The target was a DUF5133 domain-containing protein from Streptomyces.

Target sequence: MLVPDPKVVRKLLTRYASLRIAQAESETSTTARELEDVSYTLCVMMGTTSIHDAIAKADALLMGERPTDPDGESGLSLAV

Starting nanobody, numbered sequentially along the chain: QVQLVESGGGVVQPGRSLRLSCAASGFNFVPLLLGWYRQAPGKQRELVASIYVAEDSTNYADSVKGRFTISRDNSKNTMYLQMNSLKPEDTAVYYCATLALDLSIREYKAHWGQGTQVTVSS

In silico complex, binder last:
Amino acid sequence: MLVPDPKVVRKLLTRYASLRIAQAESETSTTARELEDVSYTLCVMMGTTSIHDAIAKADALLMGERPTDPDGESGLSLAV
Amino acid sequence: QVQLVESGGGVVQPGRSLRLSCAASGFNFVPLLLGWYRQAPGKQRELVASIYVAEDSTNYADSVKGRFTISRDNSKNTMYLQMNSLKPEDTAVYYCATLALDLSIREYKAHWGQGTQVTVSS
């Protein structure tokens, strides 16, 4: 199995986003290191060299794993 | 430009409930994560609850699990924080925040609201 576990991917994405939000409020050396670490892990897991590409691949994997939404907007992102 | 405006803060007695709203406006963005944060005087701002938008999955700080519920409207422009069984230690300024893809530059950007005060006191 070469597909990352969706639960692990979601946890890393949530942590990445939370760290980015925290960094925008106050930059600290701890936040910067934690963000670098989670970004590296996401890049390795997704097989990319940039965090932007890693997020895009991770988001696509998670959208493919979610249940069909019965309200008729199945497969659509929040803003699409 | 993304703008976030919080509302619903106030002064309440311990044990009571309060519902916060975060209205988002703007276009050309796709949220990745939506979150509620709080900052008590003299403390660092901390995460309270978040939603990972693609899965509509929620996460909570241990201190609020079972008492607070994050949700969002199907309109996709408003996020809520239902705060039940409020305690004095919940007193803080509450902020909504998001990390969102800005479609015009194709970069993720963080956005913060201005905050709304919640005070829990007898």
């Amino acid at each position: 199995m070469l597909v990352p576990d969706p639960k692990v991917v979601r946890k890393l994405l949530t942590r990445y986003a939370s760290l980015r939000i925290a960094q925008a409020e106050s930059e600290t050396s701890t936040t910067a290191r934690e963000l670098e670490d989670v970004s590296y892990t996401l890049c390795v897991m997704m097989g990319t060299t940039s965090i932007h590409d890693a997020i895009a691949k991770a988001d696509a994997l998670l959208m493919g794993e979610r249940p069909t939404d019965p309200d008729g907007e199945s497969g659509l992102s929040l803003a699409v | 430009q993304v703008q976030l405006v919080e509302s619903g803060g106030g002064v309440v007695q311990p044990g009571r409930s309060l519902r916060l709203s975060c209205a988002a406006s703007g276009f050309n963005f796709v949220p990745l994560l939506l979150g509620w944060y709080r900052q008590a005087p003299g403390k660092q701002r901390e995460l309270v609850a978040s939603i990972y938008v693609a899965e509509d999955s929620t996460n909570y700080a241990d201190s609020v699990k079972g008492r607070f519920t994050i949700s969002r409207d199907n309109s996709k422009n408003t996020m809520y924080l239902q705060m039940n069984s409020l305690k004095p230690e919940d007193t803080a300024v509450y902020y909504c925040a998001t990390l969102a893809l800005d479609l015009s530059i194709r970069e993720y950007k963080a956005h913060w609201g201005q905050g709304t005060q919640v005070t829990v006191s007898s």

All structures, and every effect of a mutation on binding, were computed rather than measured.

## Variant 1: CDR1 and CDR3

The binder first received F29->V + L33->N + L99->E. F29 had only grazed target A79, whereas L33 lay against target T14 and A17, and L99 against Y16, A17, R20 and I21. Following these mutations, the complex showed impaired predicted binding, and the starting design remained the template. No reliable pose emerged. Polar groups plausibly suited this largely nonpolar patch poorly, although no mutation could be blamed individually.

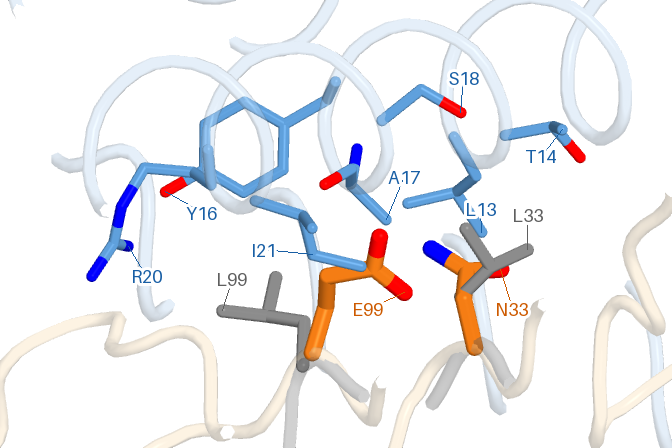
L99->E + L33->N overlaid on the template pose near target T14, A17 and I21, with old side chains gray, new ones orange and target residues blue. Only one of the repeated predictions is pictured each time, with dashes for its possible hydrogen bonds; the discussion ignores those that don't recur across predictions.

## Variant 2: position 30

V30->I enlarged a CDR1 residue that rested on target A79. Here the mutation kept modelled binding steady, and it was not adopted. The isoleucine merely brushed target E73, suggesting that the contact with A79 contributed little.

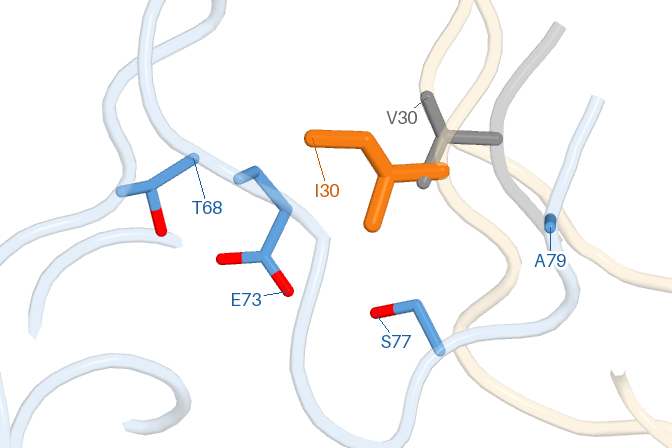
V30->I beside target E73, S77 and A79.

## Variant 3: position 55

In CDR2, E55->Y replaced a glutamate that touched target R10 and L62 and formed a salt bridge with R10. Once it was made, the binder was predicted to grip the target more tightly, and this variant became the template. The tyrosine reached both residues without the salt bridge, while binder Y52 lost target L62. An aromatic ring can lie favorably along an arginine, but the contacts alone did not explain the gain.

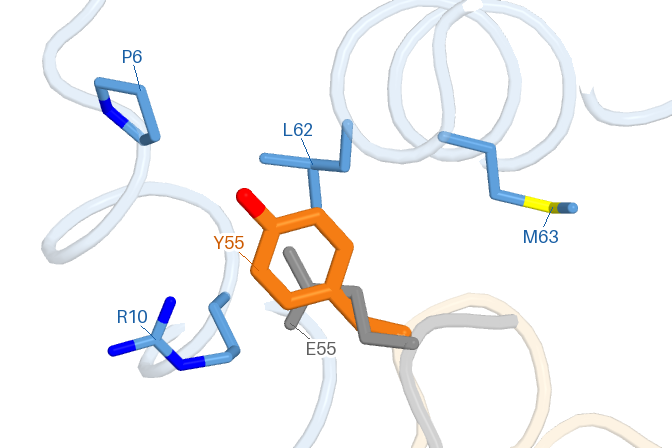
E55->Y near target R10 and L62, with the previous binder overlaid on the new pose.

## Variant 4: positions 56, 99 and 101

The next variant combined D56->G + L99->F + L101->Y. Of these binder residues, only L99 had consistently met the target, at Y16, A17, R20 and I21. Computed binding was up against the template, and all three mutations were carried forward.

F99 kept the leucine's partners and extended to target I55, Y101 settled against target H52, and G56 made no lasting contact. Binder L32 moved from target I55 to L13, binder L33 gained target S18, and binder Y52 took target L62 back from Y55. The larger CDR3 rings probably covered the helical surface more fully, though their contributions were not separated.

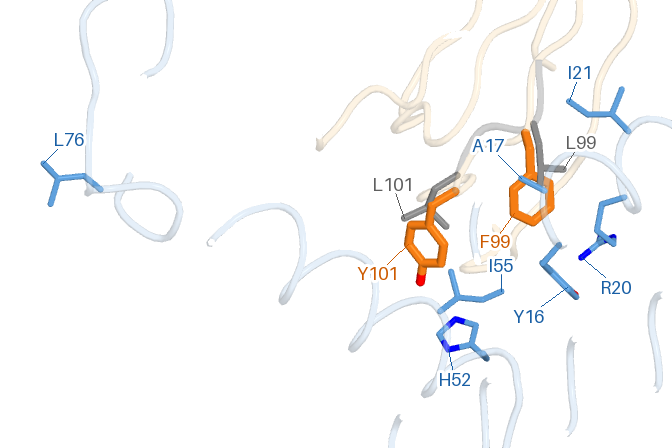
L99->F + L101->Y among target Y16, R20, I21, H52 and I55.

## Variant 5: position 99

F99->Y added a hydroxyl to the CDR3 ring seated among target Y16, A17, R20, I21 and I55. Following this mutation, predicted binding was severely impaired. Y99 formed a hydrogen bond to target R20 but lost I55, and the backbone hydrogen bonds from binder Y108 to target R20 and from binder A54 to target R66 disappeared. The site apparently could accommodate the hydroxyl only at the expense of other interactions.

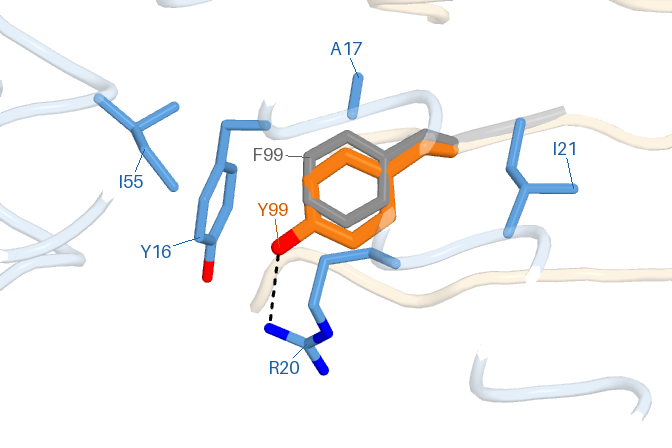
F99->Y beside target Y16, R20 and I55.

## Variant 6: three aromatic residues

Y55->D + F99->L + Y101->L removed binder rings that lay, respectively, on target R10, the patch around I21 and I55, and H52. Here the mutations lowered predicted binding. D55 formed a salt bridge with target R10 and touched R66, but L99 fell short of target I55 and L101 scarcely reached H52. The added charge pair seemingly did not make up for the reduced CDR3 packing.

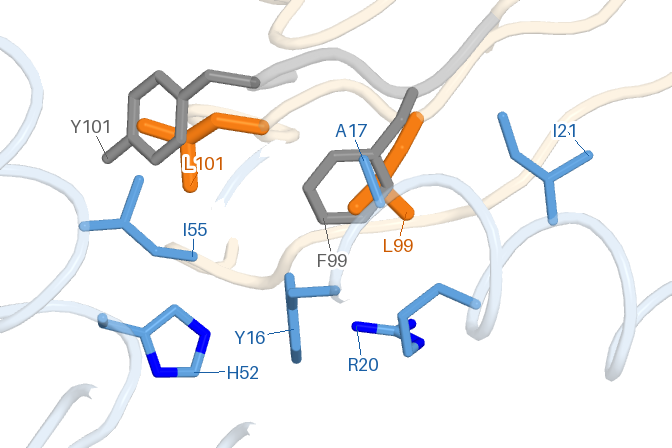
F99->L + Y101->L near target I21, H52 and I55.

## Variant 7: the CDR3 rings

F99->L + Y101->L + Y108->F repeated the two leucine mutations, facing target I55 and H52, and altered binder Y108, which touched both and bonded to target R20 through its backbone. With these in place, the binder was expected to hold the target more loosely than the template did. F108 preserved the tyrosine's contacts, whereas L99 lost target I55 and L101 had no stable partner. This pointed to the leucines as the likelier cause, without excluding a role for the missing hydroxyl.

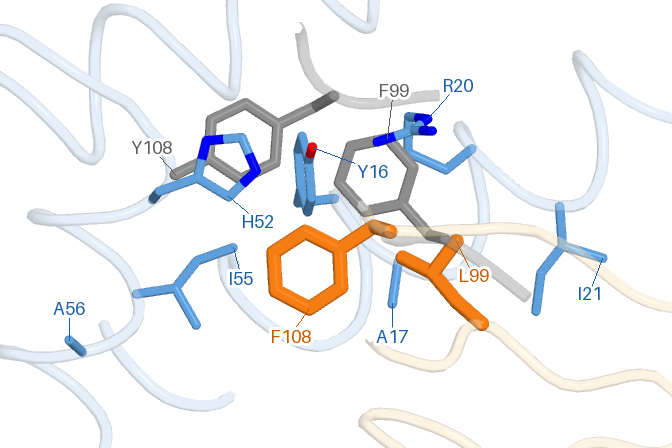
F99->L + Y108->F near target R20, H52 and I55.

## Variant 8: positions 52, 108 and 110

The binder next received Y52->N + Y108->R + A110->G. Y52 had contacted target L13 and L62 and hydrogen-bonded to D59, Y108 had engaged target R20, H52 and I55, and A110 had rested on target I21. Modelled binding was far down relative to the template, and the binder could not be placed with confidence. Removing nonpolar surface at several sites together was a plausible cause.

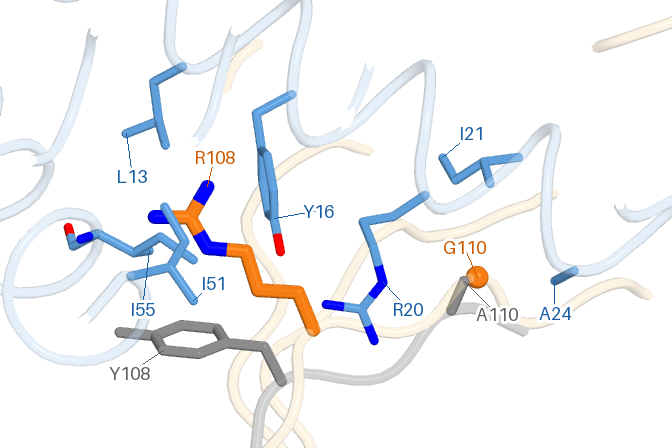
Y108->R + A110->G overlaid on the template pose near target R20, I21 and I55.

## Variant 9: the CDR2 loop

A54->G + Y55->E + G56->D shortened binder residue 54 and restored the starting residues at 55 and 56. A54 had touched target M63 and made a backbone hydrogen bond to R66, Y55 had lain on target R10, and G56 had no regular partner. Following these mutations, the complex showed improved predicted binding, and the variant became the template.

E55 recovered the salt bridge to target R10 and the contact with L62, and binder Y52 gained target T14, while G54 only skimmed target D59 and M63. Because tyrosine had outperformed glutamate in variant 3, the preference at 55 appeared to depend on its surroundings. A flexible glycine at 54 may have helped the loop settle, but it was never tested alone.

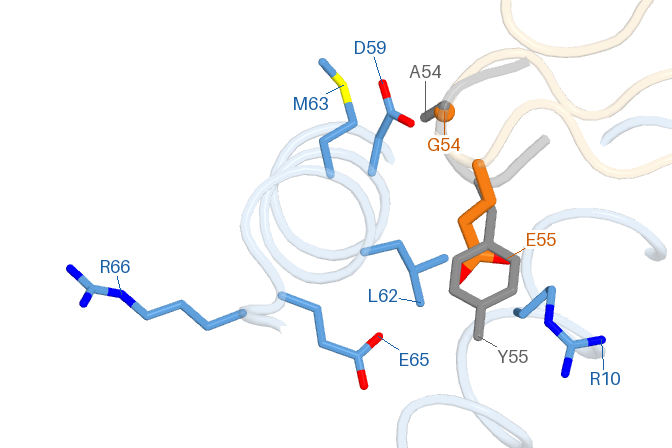
A54->G + Y55->E near target R10, L62, M63 and R66.

## Variant 10: valine at position 55

E55->V exchanged the binder glutamate contacting target R10 and L62 for a short, branched side chain. Here the mutation reduced computed binding. V55 touched target R66 instead, and binder Y52 lost target T14. Binder S57 formed a hydrogen bond to target R10, which was presumably a poor substitute for the glutamate's salt bridge and packing.

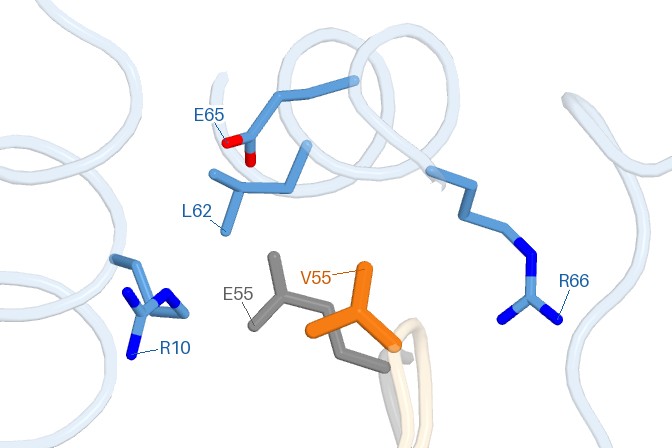
E55->V near target R10, L62 and R66.

## Variant 11: position 97

A97->M lengthened a residue at the base of CDR3 that sat directly against target I21. Once it was made, the binder was predicted to grip far more loosely than the template. No dependable pose was found. The alanine probably occupied a space too tight for methionine, which would then hold the two surfaces apart.

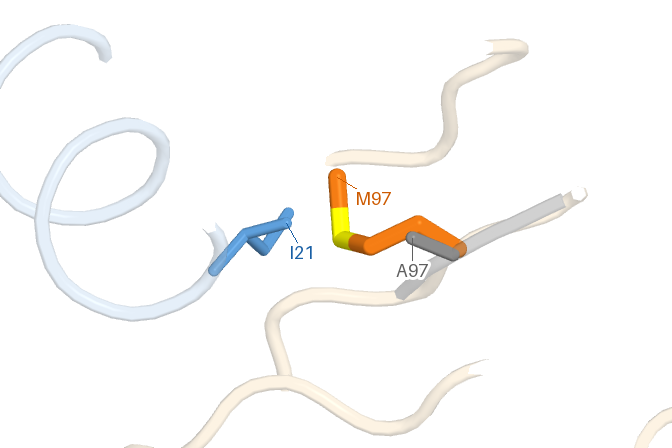
A97->M overlaid on the template pose beside target I21.

## Variant 12: positions 52, 99 and 109

In Y52->N + F99->V + K109->Q, binder Y52 had engaged target L13, T14, D59 and L62, F99 had spanned the target patch from Y16 to I55, and K109 had only grazed target R20. Predicted binding fell far below that of the template, and the complex had no convincing arrangement. The loss of two well-packed rings seemed a likelier explanation than the change to the peripheral lysine.

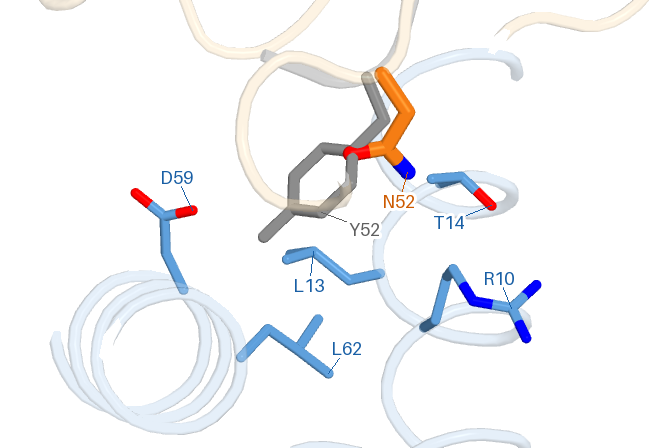
Y52->N overlaid on the template pose near target L13, T14, D59 and L62.

## Variant 13: positions 99, 106 and 108

F99->L + R106->K + Y108->V altered two binder rings that both met target R20 and I55, along with an arginine that brushed target H52. Following these mutations, modelled binding was greatly impaired. The pose was too uncertain to assign contacts. Since leucine at 99 had permitted a defined pose before, the additional shortening of residue 108 may have left CDR3 with too little support.

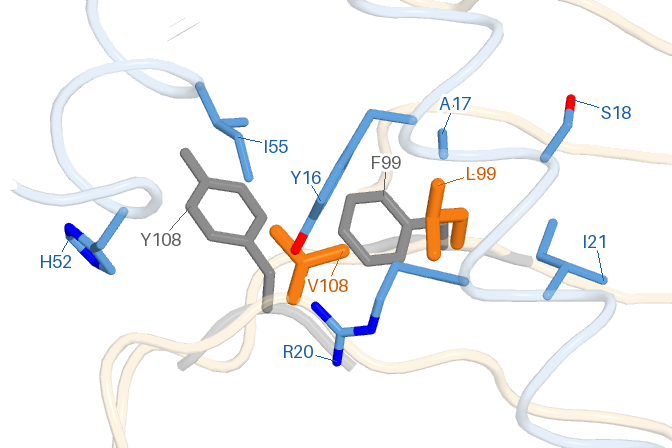
F99->L + Y108->V overlaid on the template pose near target R20, H52 and I55.

## Variant 14: positions 55, 99 and 108

E55->D + F99->L + Y108->F changed the binder's salt-bridge partner for target R10 and the same two rings over target I55. Here the mutations sharply lowered predicted binding. D55 kept the salt bridge but lost target L62, L99 lost target I55, and F108 retained its predecessor's contacts. Binder A97 and W112 also parted from target I21 and A24, respectively. Several modest packing losses may have compounded, even though each mutation was chemically conservative.

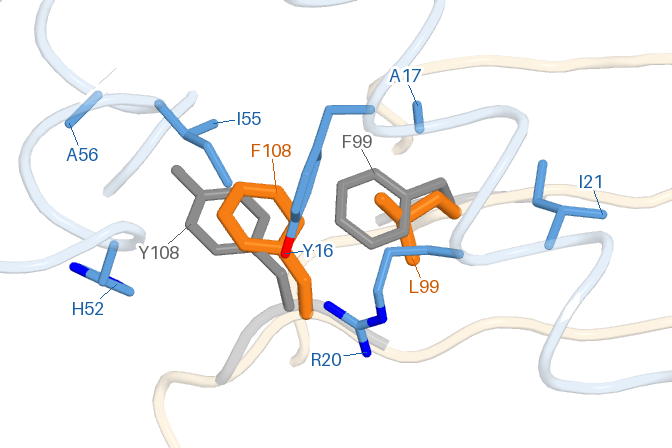
F99->L + Y108->F among target R20, I21, H52 and I55.

## Variant 15: positions 98, 106 and 108

T98->W + R106->F + Y108->N lay wholly within CDR3. T98 and R106 had made only glancing contact with target I21 and H52, whereas Y108 had lain against target H52 and I55. Once these mutations were made, the expected grip was much looser than the template's, and no trustworthy pose resulted. Either crowding by the new rings or removal of the tyrosine could have been responsible.

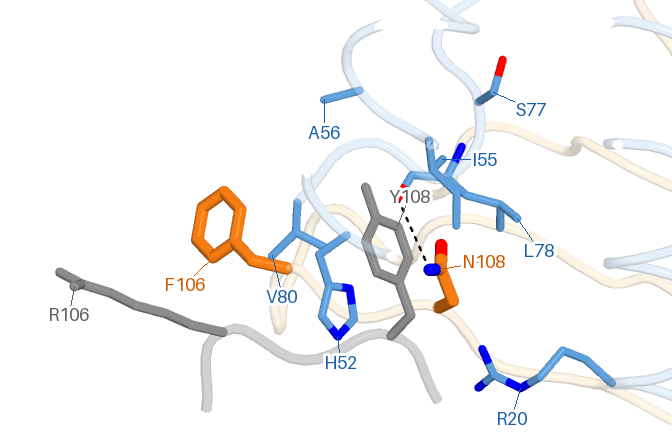
R106->F + Y108->N with target R20, H52 and I55.

## Variant 16: positions 52, 101 and 106

Y52->L + Y101->N + R106->Y replaced the binder tyrosines that bonded to target D59 and rested on target H52, as well as the arginine at the edge of H52. Computed binding was down against the template. L52 touched target R10 and L13 but gave up T14, L62 and the bond to D59. N101 hardly reached target H52, although Y106 now lay against it and added a backbone hydrogen bond. That new contact apparently did not offset the losses.

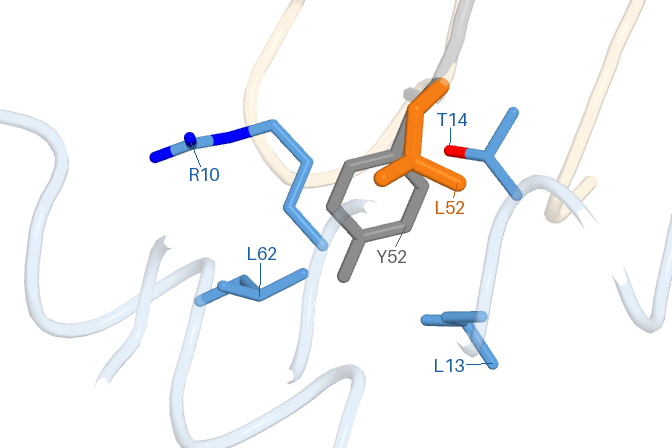
Y52->L near target R10, L13, T14 and L62, with the previous binder overlaid on the new pose.

## Variant 17: positions 55, 99 and 106

E55->D + F99->L + R106->G shortened binder residues that had met, in turn, target R10 and L62, the patch around I21 and I55, and, marginally, H52. Following these mutations, the complex showed weaker predicted binding. The pose shifted: D55 held the salt bridge to target R10 but exchanged L62 for R66, and L99 again missed target I55, which binder L32 took up. Binder A97 and W112 lost target I21 and A24 as in variant 14, suggesting that the shared mutations changed how the binder was seated.

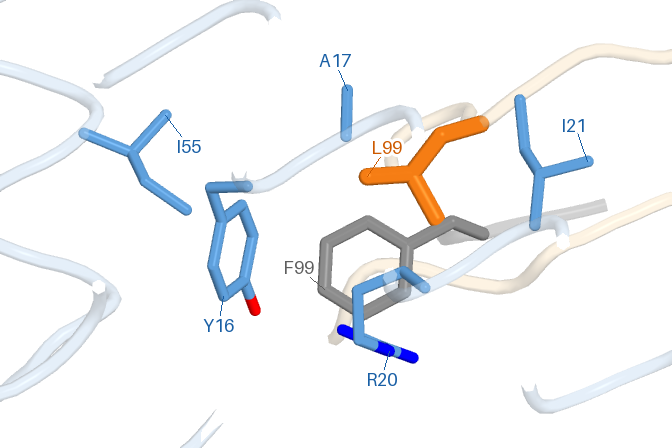
F99->L among target Y16, A17, R20, I21 and I55.

## Variant 18: position 33

L33->F enlarged the CDR1 leucine that lay on target A17 and S18. Here the mutation lowered modelled binding substantially. The binder moved, with F33 contacting target T14, A17 and I21, binder Y52 losing target T14, and binder G54 gaining a backbone hydrogen bond to target R66. The ring was probably too bulky to fit against this part of the helix without displacing the binder.

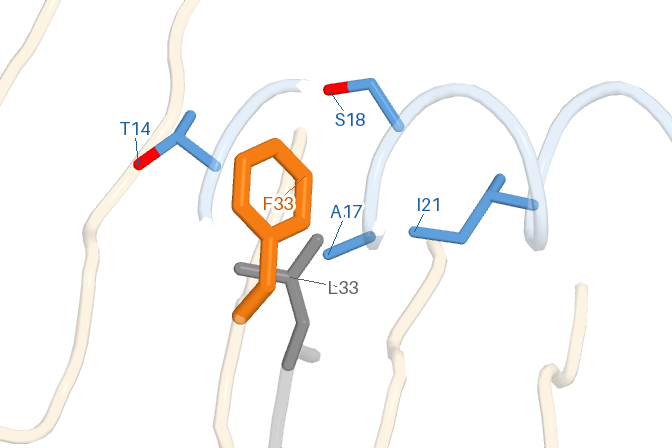
L33->F near target T14, A17, S18 and I21.

## The resulting design and the target's preferences

Variant 9 was the best design overall, differing from the start by A54->G + L99->F + L101->Y. Its predicted binding was far better than that of the starting nanobody, and its interface was modelled with confidence.

Final sequence: QVQLVESGGGVVQPGRSLRLSCAASGFNFVPLLLGWYRQAPGKQRELVASIYVGEDSTNYADSVKGRFTISRDNSKNTMYLQMNSLKPEDTAVYYCATFAYDLSIREYKAHWGQGTQVTVSS

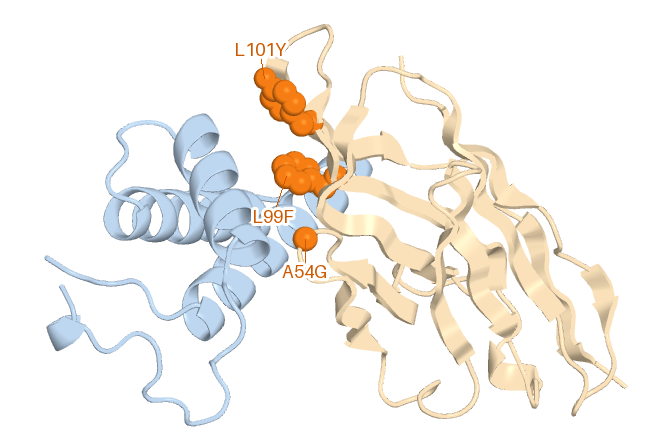
The final complex, with the target pale blue, the binder pale orange and the side chains that differ from the start as orange spheres.

The predictions favored a binder that covered the target's helical face with closely fitted, largely nonpolar side chains. At the center, binder position 99 was best served by phenylalanine, which spanned target Y16, A17, R20, I21 and I55; leucine fell short of I55, and tyrosine was strongly disfavored. Tyrosines at binder positions 101 and 108 covered target H52, and another at 52 combined packing with a hydrogen bond to target D59, although the evidence for these three came only from combined mutations.

Opposite target R10, the predictions favored a long side chain at binder position 55, either tyrosine or, alongside G54, glutamate. Valine fared worse, as did every combination containing aspartate there. Binder framework residues Y37, R45 and W112 completed the interface around target I21 and E25, but were never varied. Where the surfaces already met closely, the predictions favored keeping alanine at binder position 97 and leucine at 33, and avoiding added bulk at either.